# Substitutions in a nanobody against a Bacillota peptidase A2 domain-containing protein

The target was a peptidase A2 domain-containing protein from Bacillota.

Target sequence: MKVEYRDELLFTTIEIVYKGEKKKINNIVIDTGASQTLLSQECVDDIGIKVGADDELVVSYGIGGKEHAFSKKVEEINIGTYKIKDCKLDFTSFQYEDINGLLGLDILVNGGYIVDLKDFQLYQKEL

Starting nanobody, numbered sequentially along the chain: EVQLVESGGGLVQAGGSLRLSCVASGIGFDLLWMAWYRQPPGNERDWVATIFGKSTNYADSVKGRFTVSRDNAKNTLYLQMNSLEPEDTATYYCWDRIKEIWGQGTLVTVSS

A model of the two together, with the target as the first chain:
């Protein structure tokens, strides 16, 4: 899996599956400082991921003051050849340029990924 | 223990400048998504500025006067405050959005 290095950040693409719908999300920042993966709500509205009546809203301080985040279970997260099933992911509004989310340790550790900073690759150790 | 520690506050005359620092200590800080907030005496915390990656955003009350920046090599977030006004008097806090932790605050007093 290729990693793009720009603006002092590492970017990759992920795919999520929610209620049978698939969505590829580019411009995801690989962030080993994040314990929980956080995704842009705007990127997933079209596959039905939005706050519902039964969702627990988390109020936090965000980019422009107080903001709300919510969690959803998705059927799969796919990164290269690795799949994580039945993942609880956090969603919030991103209003900045081409950044669509943060890929955190919840996914990177569970998937056993290697972030190769010499060749800018994200892969699992399989040998 | 993971901590954010602000410094650089003090007493300054109106029209003056001050640079605040927020030093992150602990494992796993990347300062990717940081913000400055301020709490005027007797009031709620108000958002001041945010840095996310290379993108920045500012409250209208500080646009053109304040600049947020980051030095990842030093694990330090900065707030450069210029053309200070008495209304800028507050305790200033840095905040890490990803880890959801606050610093302890540094007091800025702007005298007329």
């Amino acid at each position: 899996m290729k990693v793009e290095y720009r603006d002092e950040l590492l970017f990759t693409t992920i795919e999520i599956v929610y209620k049978g719908e698939k969505k590829k999300i580019n411009n995801i920042v690989i962030d080993t400082g994040a314990s929980q993966t956080l995704l842009s709500q705007e990127c997933v509205d079209d596959i039905g991921i939005k706050v519902g009546a039964d969702d627990e809203l988390v109020v936090s301080y965000g980019i422009g003051g107080k903001e709300h985040a919510f969690s959803k279970k998705v059927e799969e997260i796919n990164i290269g050849t690795y799949k994580i099933k039945d993942c609880k992911l956090d969603f919030t509004s991103f209003q900045y340029e081409d950044i669509n989310g943060l890929l955190g340790l919840d996914i990177l550790v569970n998937g056993g990924y290697i972030v190769d900073l010499k060749d800018f690759q994200l892969y699992q150790k399989e040998l | 223990e993971v901590q954010l520690v602000e410094s650089g506050g003090g007493l300054v005359q109106a029209g003056g400048s001050l640079r605040l620092s927020c030093v992150a200590s602990g494992i796993g800080f990347d300062l990717l998504w940081m913000a400055w907030y301020r709490q005027p005496p007797g009031n709620e915390r108000d958002w001041v500025a945010t840095i996310f990656g290379k993108s920045t955003n500012y409250a209208d009350s500080v646009k053109g006067r304040f600049t947020v920046s980051r030095d990842n090599a030093k694990n330090t977030l900065y707030l450069q405050m210029n053309s200070l006004e008495p209304e800028d008097t507050a305790t200033y806090y840095c905040w890490d959005r990803i880890k959801e932790i606050w610093g302890q605050g540094t007091l800025v007093t702007v005298s007329s």

All structures and binding outcomes here were computed, and none rests on measured affinity.

## Trial 1

The first substitutions were p.Trp33Tyr in CDR1 and p.Ile98Trp in CDR3. Trp33 had rested against target Leu38 and Phe94, and Ile98 against target Ala34 and Leu102.

The variant was predicted to bind worse than the starting design, which remained the running best. It could not be placed reliably on the target. Shrinking one hydrophobic side chain while enlarging another may have spoiled the fit.

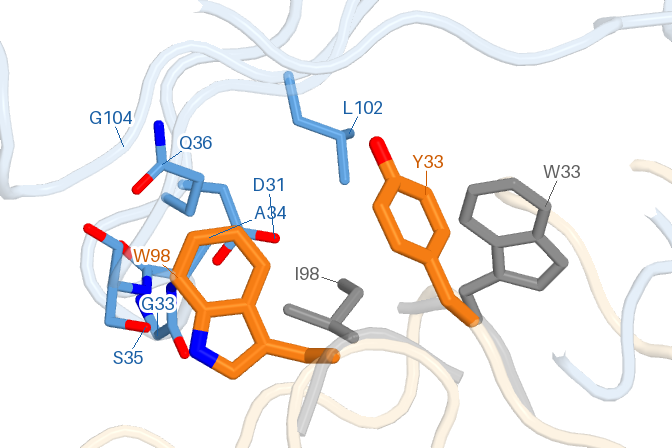
Substitutions p.Trp33Tyr and p.Ile98Trp, overlaid on the earlier pose near target Gly33, Ala34 and Leu102, with old side chains gray, new ones orange and target residues blue. These views use one predicted model apiece and draw its polar contacts as dashes; only those that persist from model to model count as bonds in the text.

## Trial 2

Both p.Ser55Leu and p.Asn57His lay in CDR2. Ser55 had touched target Tyr96, while Asn57 had no consistent partner.

Together they were predicted to strengthen binding, and the variant became the running best. The nanobody shifted, bringing Leu55 against target Asp7 and Ile99, and His57 against target Ile63 and Tyr96. Binder Phe52 gained contacts with target Leu9 and Val29, and binder Lys54 formed a backbone-to-backbone hydrogen bond with target Asp7. The larger side chains probably buried more nonpolar surface, though their contributions could not be separated.

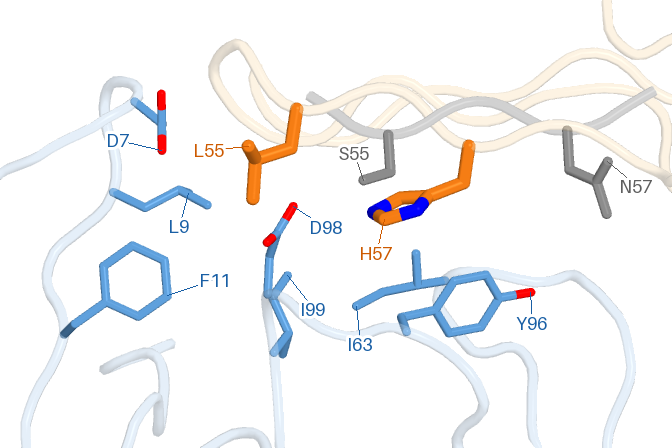
Substitutions p.Ser55Leu and p.Asn57His beside target Asp7, Ile63, Tyr96 and Ile99.

## Trial 3

Here p.Leu55Ser was combined with p.Ile98Val. Leu55 had contacted target Asp7 and Ile99, and Ile98 had come to lie against target Gly33.

This combination was computed to be strongly unfavorable and was dropped. No dependable binding arrangement emerged. Both substitutions removed nonpolar surface, which plausibly loosened the packing.

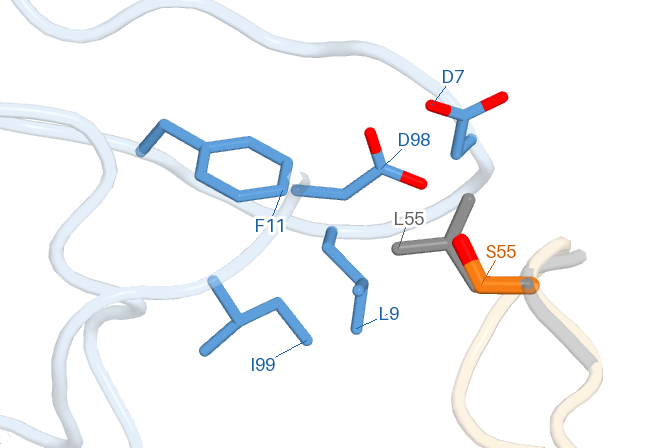
Substitution p.Leu55Ser, overlaid on the earlier pose near target Asp7, Leu9 and Ile99.

## Trial 4

The next variant carried p.Phe52Lys in CDR2 and p.Arg97Val in CDR3. Phe52 had nestled among target Leu9, Val29, Ile99 and Leu102, whereas Arg97 had made no lasting contact.

It was predicted to bind far worse than the running best and was discarded. Its position on the target was uncertain. Burying a charged lysine among aliphatic side chains would be costly, although losing the arginine may also have mattered.

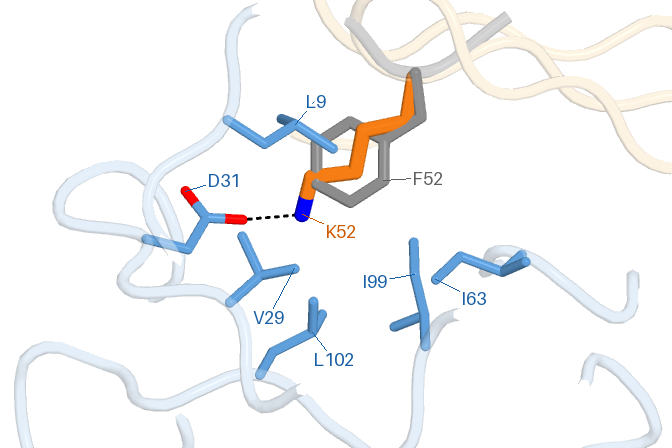
Substitution p.Phe52Lys among target Leu9, Val29, Ile99 and Leu102.

## Trial 5

Aromatic rings were introduced by p.Lys54Tyr and p.Arg97Phe. Lys54 had lain against target Asp7 and Glu8, sharing a backbone hydrogen bond with Asp7; Arg97 had lacked a regular partner.

The pair was expected to hurt binding greatly and was not kept. The model settled on no convincing complex. Removing positive charges may have reduced attraction to the acidic target.

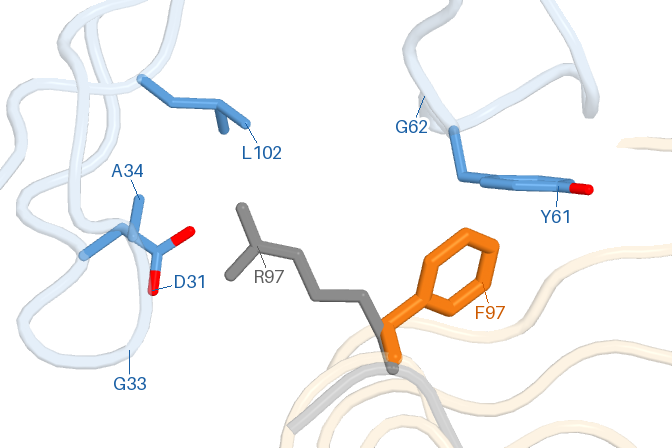
Substitution p.Arg97Phe, overlaid on the earlier pose near target Asp31, Gly33 and Tyr61.

## Trial 6

This trial paired p.Leu55Phe with p.Ile98Val. Leu55 had touched target Asp7 and Ile99, and Ile98 had touched target Gly33.

The result was computed to be unfavorable, leaving the running best unchanged. The pose was again unreliable. The predicted loss was smaller than in trial 3, which differed only in having serine at binder position 55, suggesting that a nonpolar side chain suited that site better.

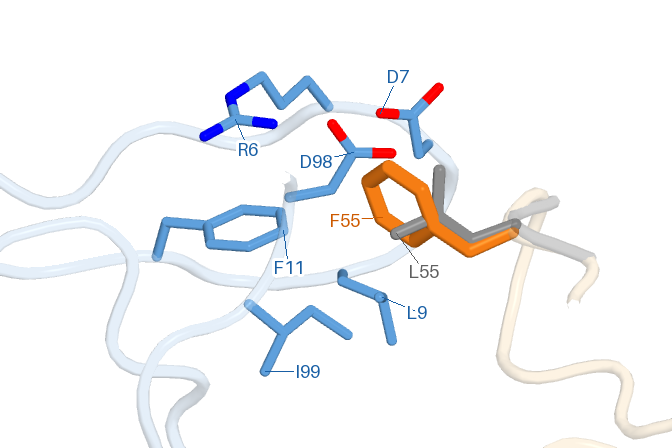
Substitution p.Leu55Phe, overlaid on the earlier pose near target Asp7, Phe11 and Ile99.

## Trial 7

Two hydroxyl groups entered CDR2 with p.Phe52Tyr and p.Leu55Ser. Phe52 had contacted target Leu9, Val29, Ile99 and Leu102, while Leu55 had met target Asp7 and Ile99.

Binding was predicted to weaken sharply, and neither substitution was retained. No trustworthy pose was found. Polar groups may have been ill suited to this hydrophobic patch, but serine had already appeared in a poor variant, so tyrosine's role was unclear.

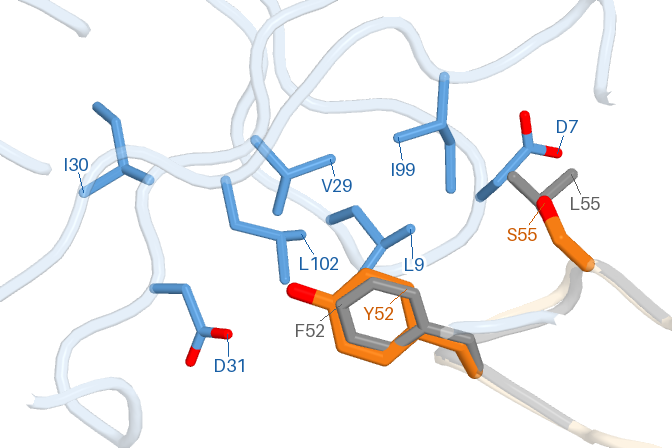
Substitutions p.Phe52Tyr and p.Leu55Ser, overlaid on the earlier pose near target Leu9, Val29, Ile99 and Leu102.

## Trial 8

Next, p.Leu55Ser was accompanied by p.Arg97Tyr. Leu55 had leaned on target Asp7 and Ile99; Arg97 had held no persistent contact.

Predicted to bind much worse, this variant was set aside. It lacked a well-defined pose. Each return to serine at binder position 55 had now coincided with a large predicted loss, implicating the missing leucine without isolating it.

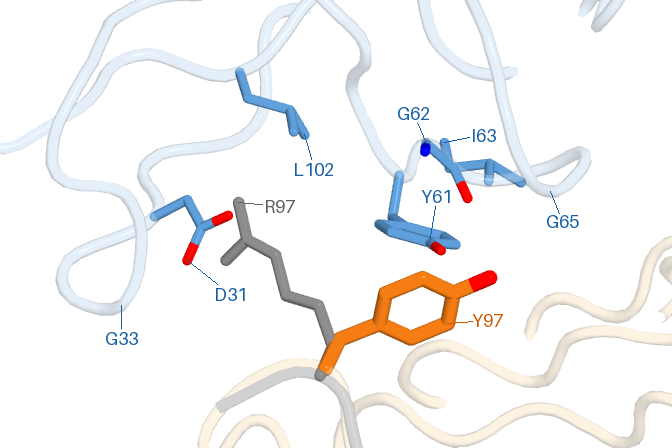
Substitution p.Arg97Tyr, overlaid on the earlier pose near target Asp31, Gly33 and Tyr61.

## Trial 9

CDR2 received p.Phe52Val and p.Lys54His. Phe52 had sat among target Leu9, Val29, Ile99 and Leu102, and Lys54 against target Asp7 and Glu8, with its backbone bonded to Asp7.

These substitutions were expected to hurt binding and were not carried forward. The complex could not be modelled with confidence. Valine was perhaps too short to span the hydrophobic patch, and histidine would have carried less positive charge than lysine.

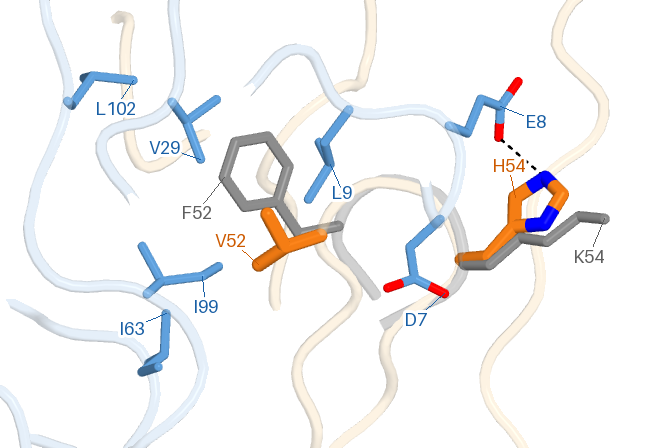
Substitutions p.Phe52Val and p.Lys54His near target Asp7, Glu8, Leu9 and Leu102.

## Trial 10

This variant combined p.Trp33Tyr with p.Lys54Asn. In the running best, Trp33 had contacted target Ile63 and Leu102, while Lys54 had contacted target Asp7 and Glu8 and bonded to the Asp7 backbone.

Predicted binding was essentially unchanged, so the running best stood. Tyr33 touched target Leu9 instead, and binder Leu32 lost its contact there. Asn54 preserved the lysine's contacts, and binder Leu55 reached target Asp98. A positive charge at binder position 54 thus appeared dispensable, as would suit a hydrogen bond made by the backbone.

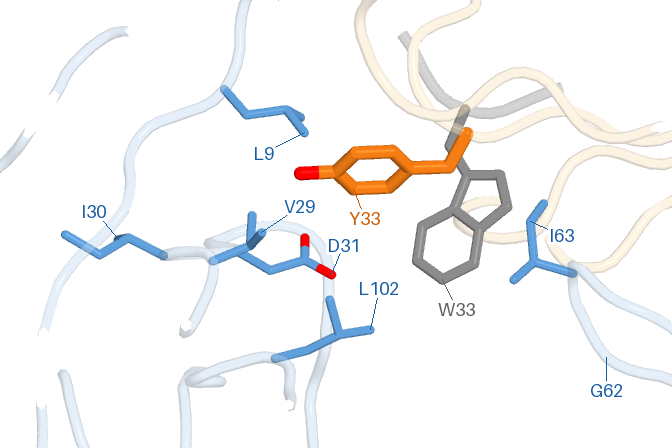
Substitution p.Trp33Tyr near target Leu9, Ile63 and Leu102.

## Trial 11

Two leucines were exchanged through p.Leu32Val in CDR1 and p.Leu55Phe. Leu32 had rested on target Leu9, and Leu55 on target Asp7 and Ile99.

The exchange was computed to be highly unfavorable and was abandoned. The nanobody found no reliable placement. Valine may have fallen short of target Leu9, or the rigid phenyl ring may have fitted less well than leucine.

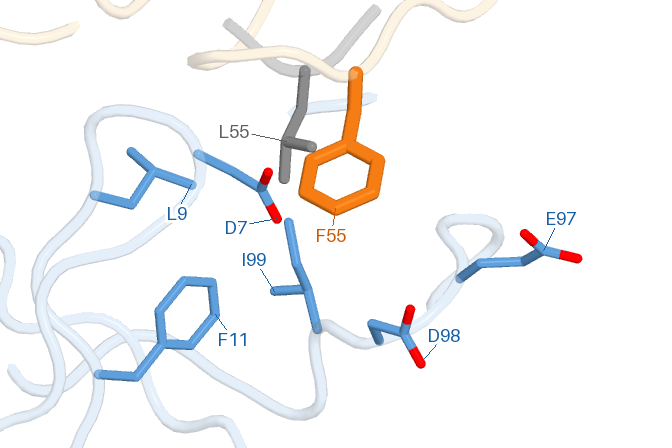
Substitution p.Leu55Phe near target Asp7, Phe11, Asp98 and Ile99.

## Trial 12

The substitutions here were p.Lys54Gln and p.Ile98Leu. Lys54 had bonded to the backbone of target Asp7 and touched Asp7 and Glu8; Ile98 had touched target Gly33.

The variant was predicted to bind better and became the running best. Gln54 kept the earlier contacts and added a hydrogen bond to target Glu8, while binder Leu55 gained contact with target Asp98. Leu98 had no consistent partner. The amide's ability to donate a hydrogen bond offered a possible explanation, though an indirect effect of leucine could not be excluded.

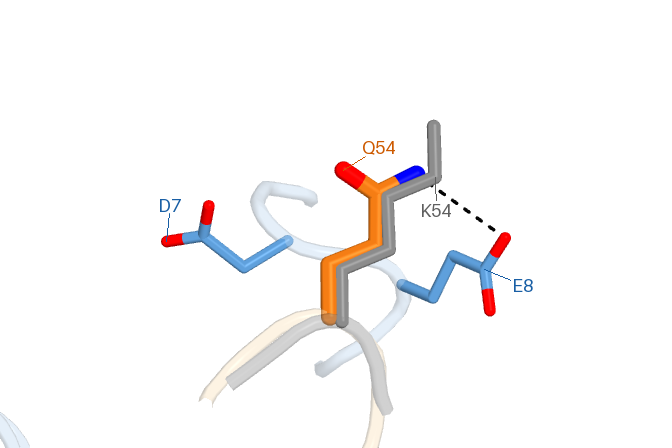
Substitution p.Lys54Gln beside target Asp7 and Glu8.

## Trial 13

Next came p.Trp33Phe and p.Gln54Arg. Trp33 had lain against target Gly62, Ile63 and Leu102. Gln54 had contacted target Asp7 and Glu8, hydrogen bonding to both.

This pair was expected to help binding and was adopted into the running best. Phe33 retained target Gly62 and Ile63 but no longer reached Leu102. Arg54 kept its packing and the backbone bond, without the bond to target Glu8. These contacts did not explain the gain; a better-fitting ring or a positive charge near the acidic loop may have contributed.

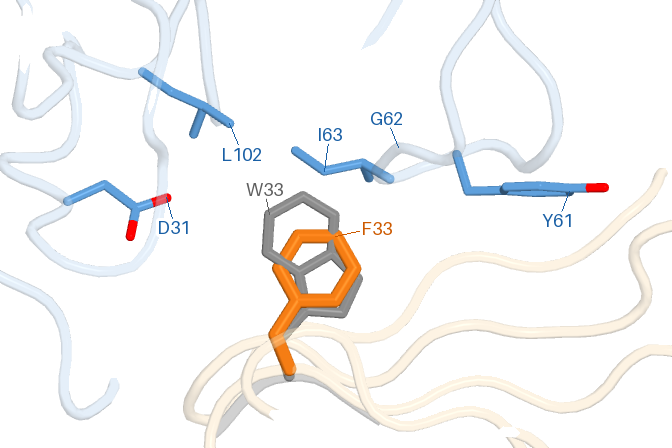
Substitution p.Trp33Phe near target Gly62, Ile63 and Leu102.

## Trial 14

Bulk was redistributed by p.Leu32Trp and p.Phe52Ala. Leu32 had touched target Leu9, and Phe52 had been surrounded by target Leu9, Val29, Ile63, Ile99 and Leu102.

The substitutions were predicted to weaken binding severely and were dropped. Ala52 only grazed target Leu9 and Ile99, while Trp32 lay against target Glu8 and hydrogen bonded to its backbone. Binder Tyr37 gained hydrogen bonds to the backbone of target Gly62 and Gly65, but losses included a salt bridge between binder Arg97 and target Asp31. The new bonds probably could not compensate for a vacated hydrophobic patch.

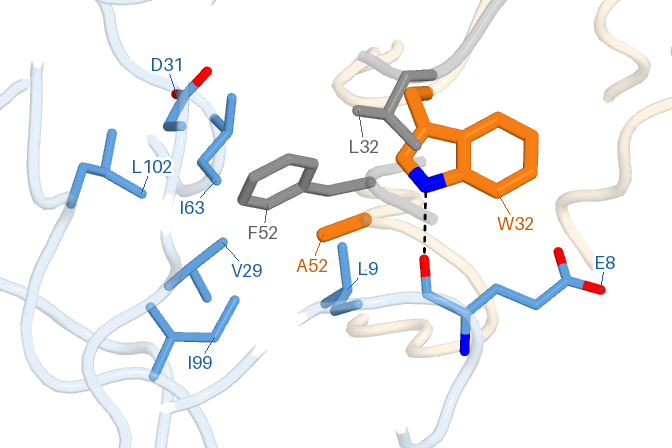
Substitutions p.Phe52Ala and p.Leu32Trp near target Glu8, Leu9, Val29 and Ile99.

## Trial 15

CDR2 was altered by p.Arg54Thr and p.His57Tyr. Arg54 had contacted target Asp7 and Glu8, with the backbone bond to Asp7. His57 had touched target Ile63 and Tyr96 and hydrogen bonded to target Asp98.

The effect was computed to be roughly neutral, and the running best was retained. Thr54 preserved the arginine's contacts and added a hydrogen bond to target Asp7. Tyr57 reproduced the histidine's interactions, presumably because it too offered a ring bearing a hydrogen-bond donor.

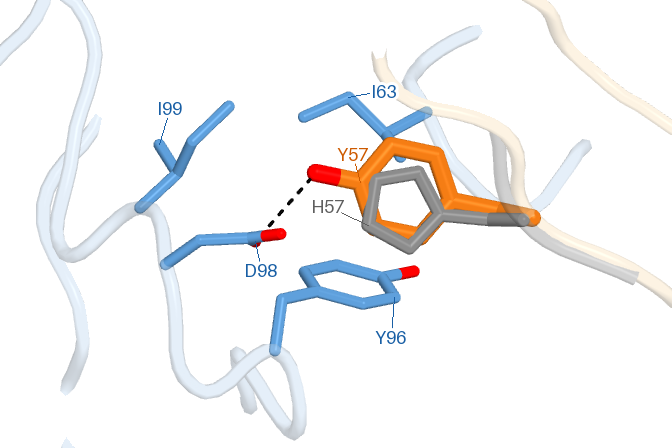
Substitution p.His57Tyr beside target Ile63, Tyr96 and Asp98.

## Trial 16

This trial introduced p.Phe52Arg and p.His57Asn. Phe52 had contacted target Leu9, Val29, Ile63, Ile99 and Leu102, while His57 had met target Ile63 and Tyr96 and bonded to target Asp98.

The variant was predicted to bind far worse and was not kept. Its pose remained unresolved. Placing a charge in the hydrophobic patch and removing a neighboring ring were both plausible causes.

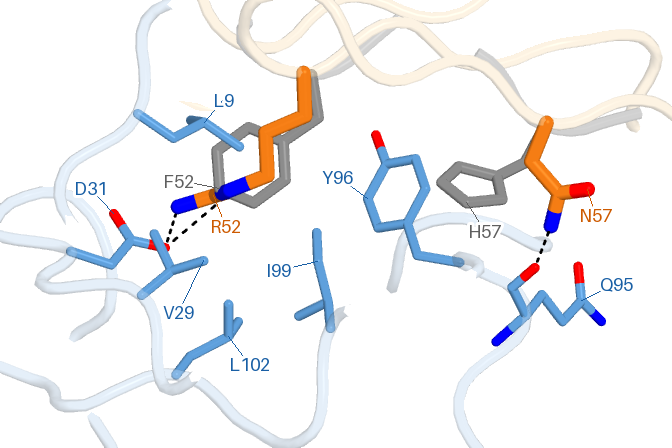
Substitutions p.Phe52Arg and p.His57Asn near target Leu9, Val29, Tyr96 and Ile99.

## The resulting design and the target's preferences

The best design overall came from trial 13 and carried p.Trp33Phe, p.Lys54Arg, p.Ser55Leu, p.Asn57His and p.Ile98Leu. It was predicted to bind far better than the starting nanobody, with a confidently modelled interface.

Final sequence: EVQLVESGGGLVQAGGSLRLSCVASGIGFDLLFMAWYRQPPGNERDWVATIFGRLTHYADSVKGRFTVSRDNAKNTLYLQMNSLEPEDTATYYCWDRLKEIWGQGTLVTVSS

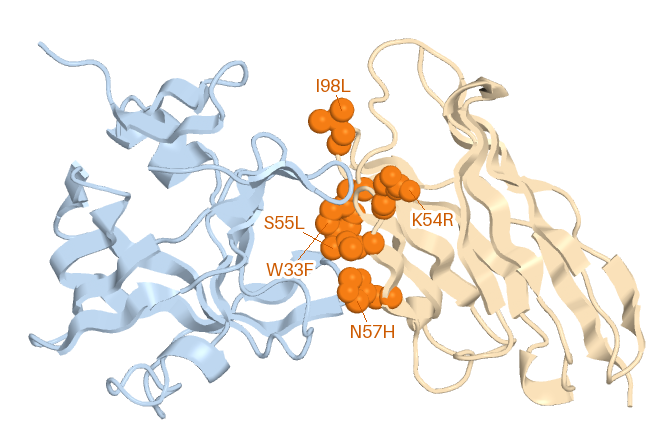
The final complex, with the target pale blue, the binder pale orange and side chains differing from the start shown as orange spheres.

The predictions favored a hydrophobic center, with binder Phe52 covering target Leu9, Val29, Ile63, Ile99 and Leu102, flanked by binder Leu32 and Leu55. At binder position 57 they favored a ring able to hydrogen bond with target Asp98, either histidine or tyrosine. Binder position 54 accepted various non-aromatic polar or basic residues while its backbone paired with target Asp7, and position 33 accommodated different aromatic rings.

Around this center, binder Tyr37, Trp47, Thr50, Trp95 and Trp102 lined the target segment from Tyr61 to Gly65, while binder Arg70 and Arg97 formed salt bridges with target Glu8 and Asp31, respectively.

The predictions argued against small, charged or hydroxyl-bearing replacements for binder Phe52, serine or phenylalanine at position 55, rings at position 54, and replacing Arg97. Because substitutions always came in pairs, these preferences remained inferences.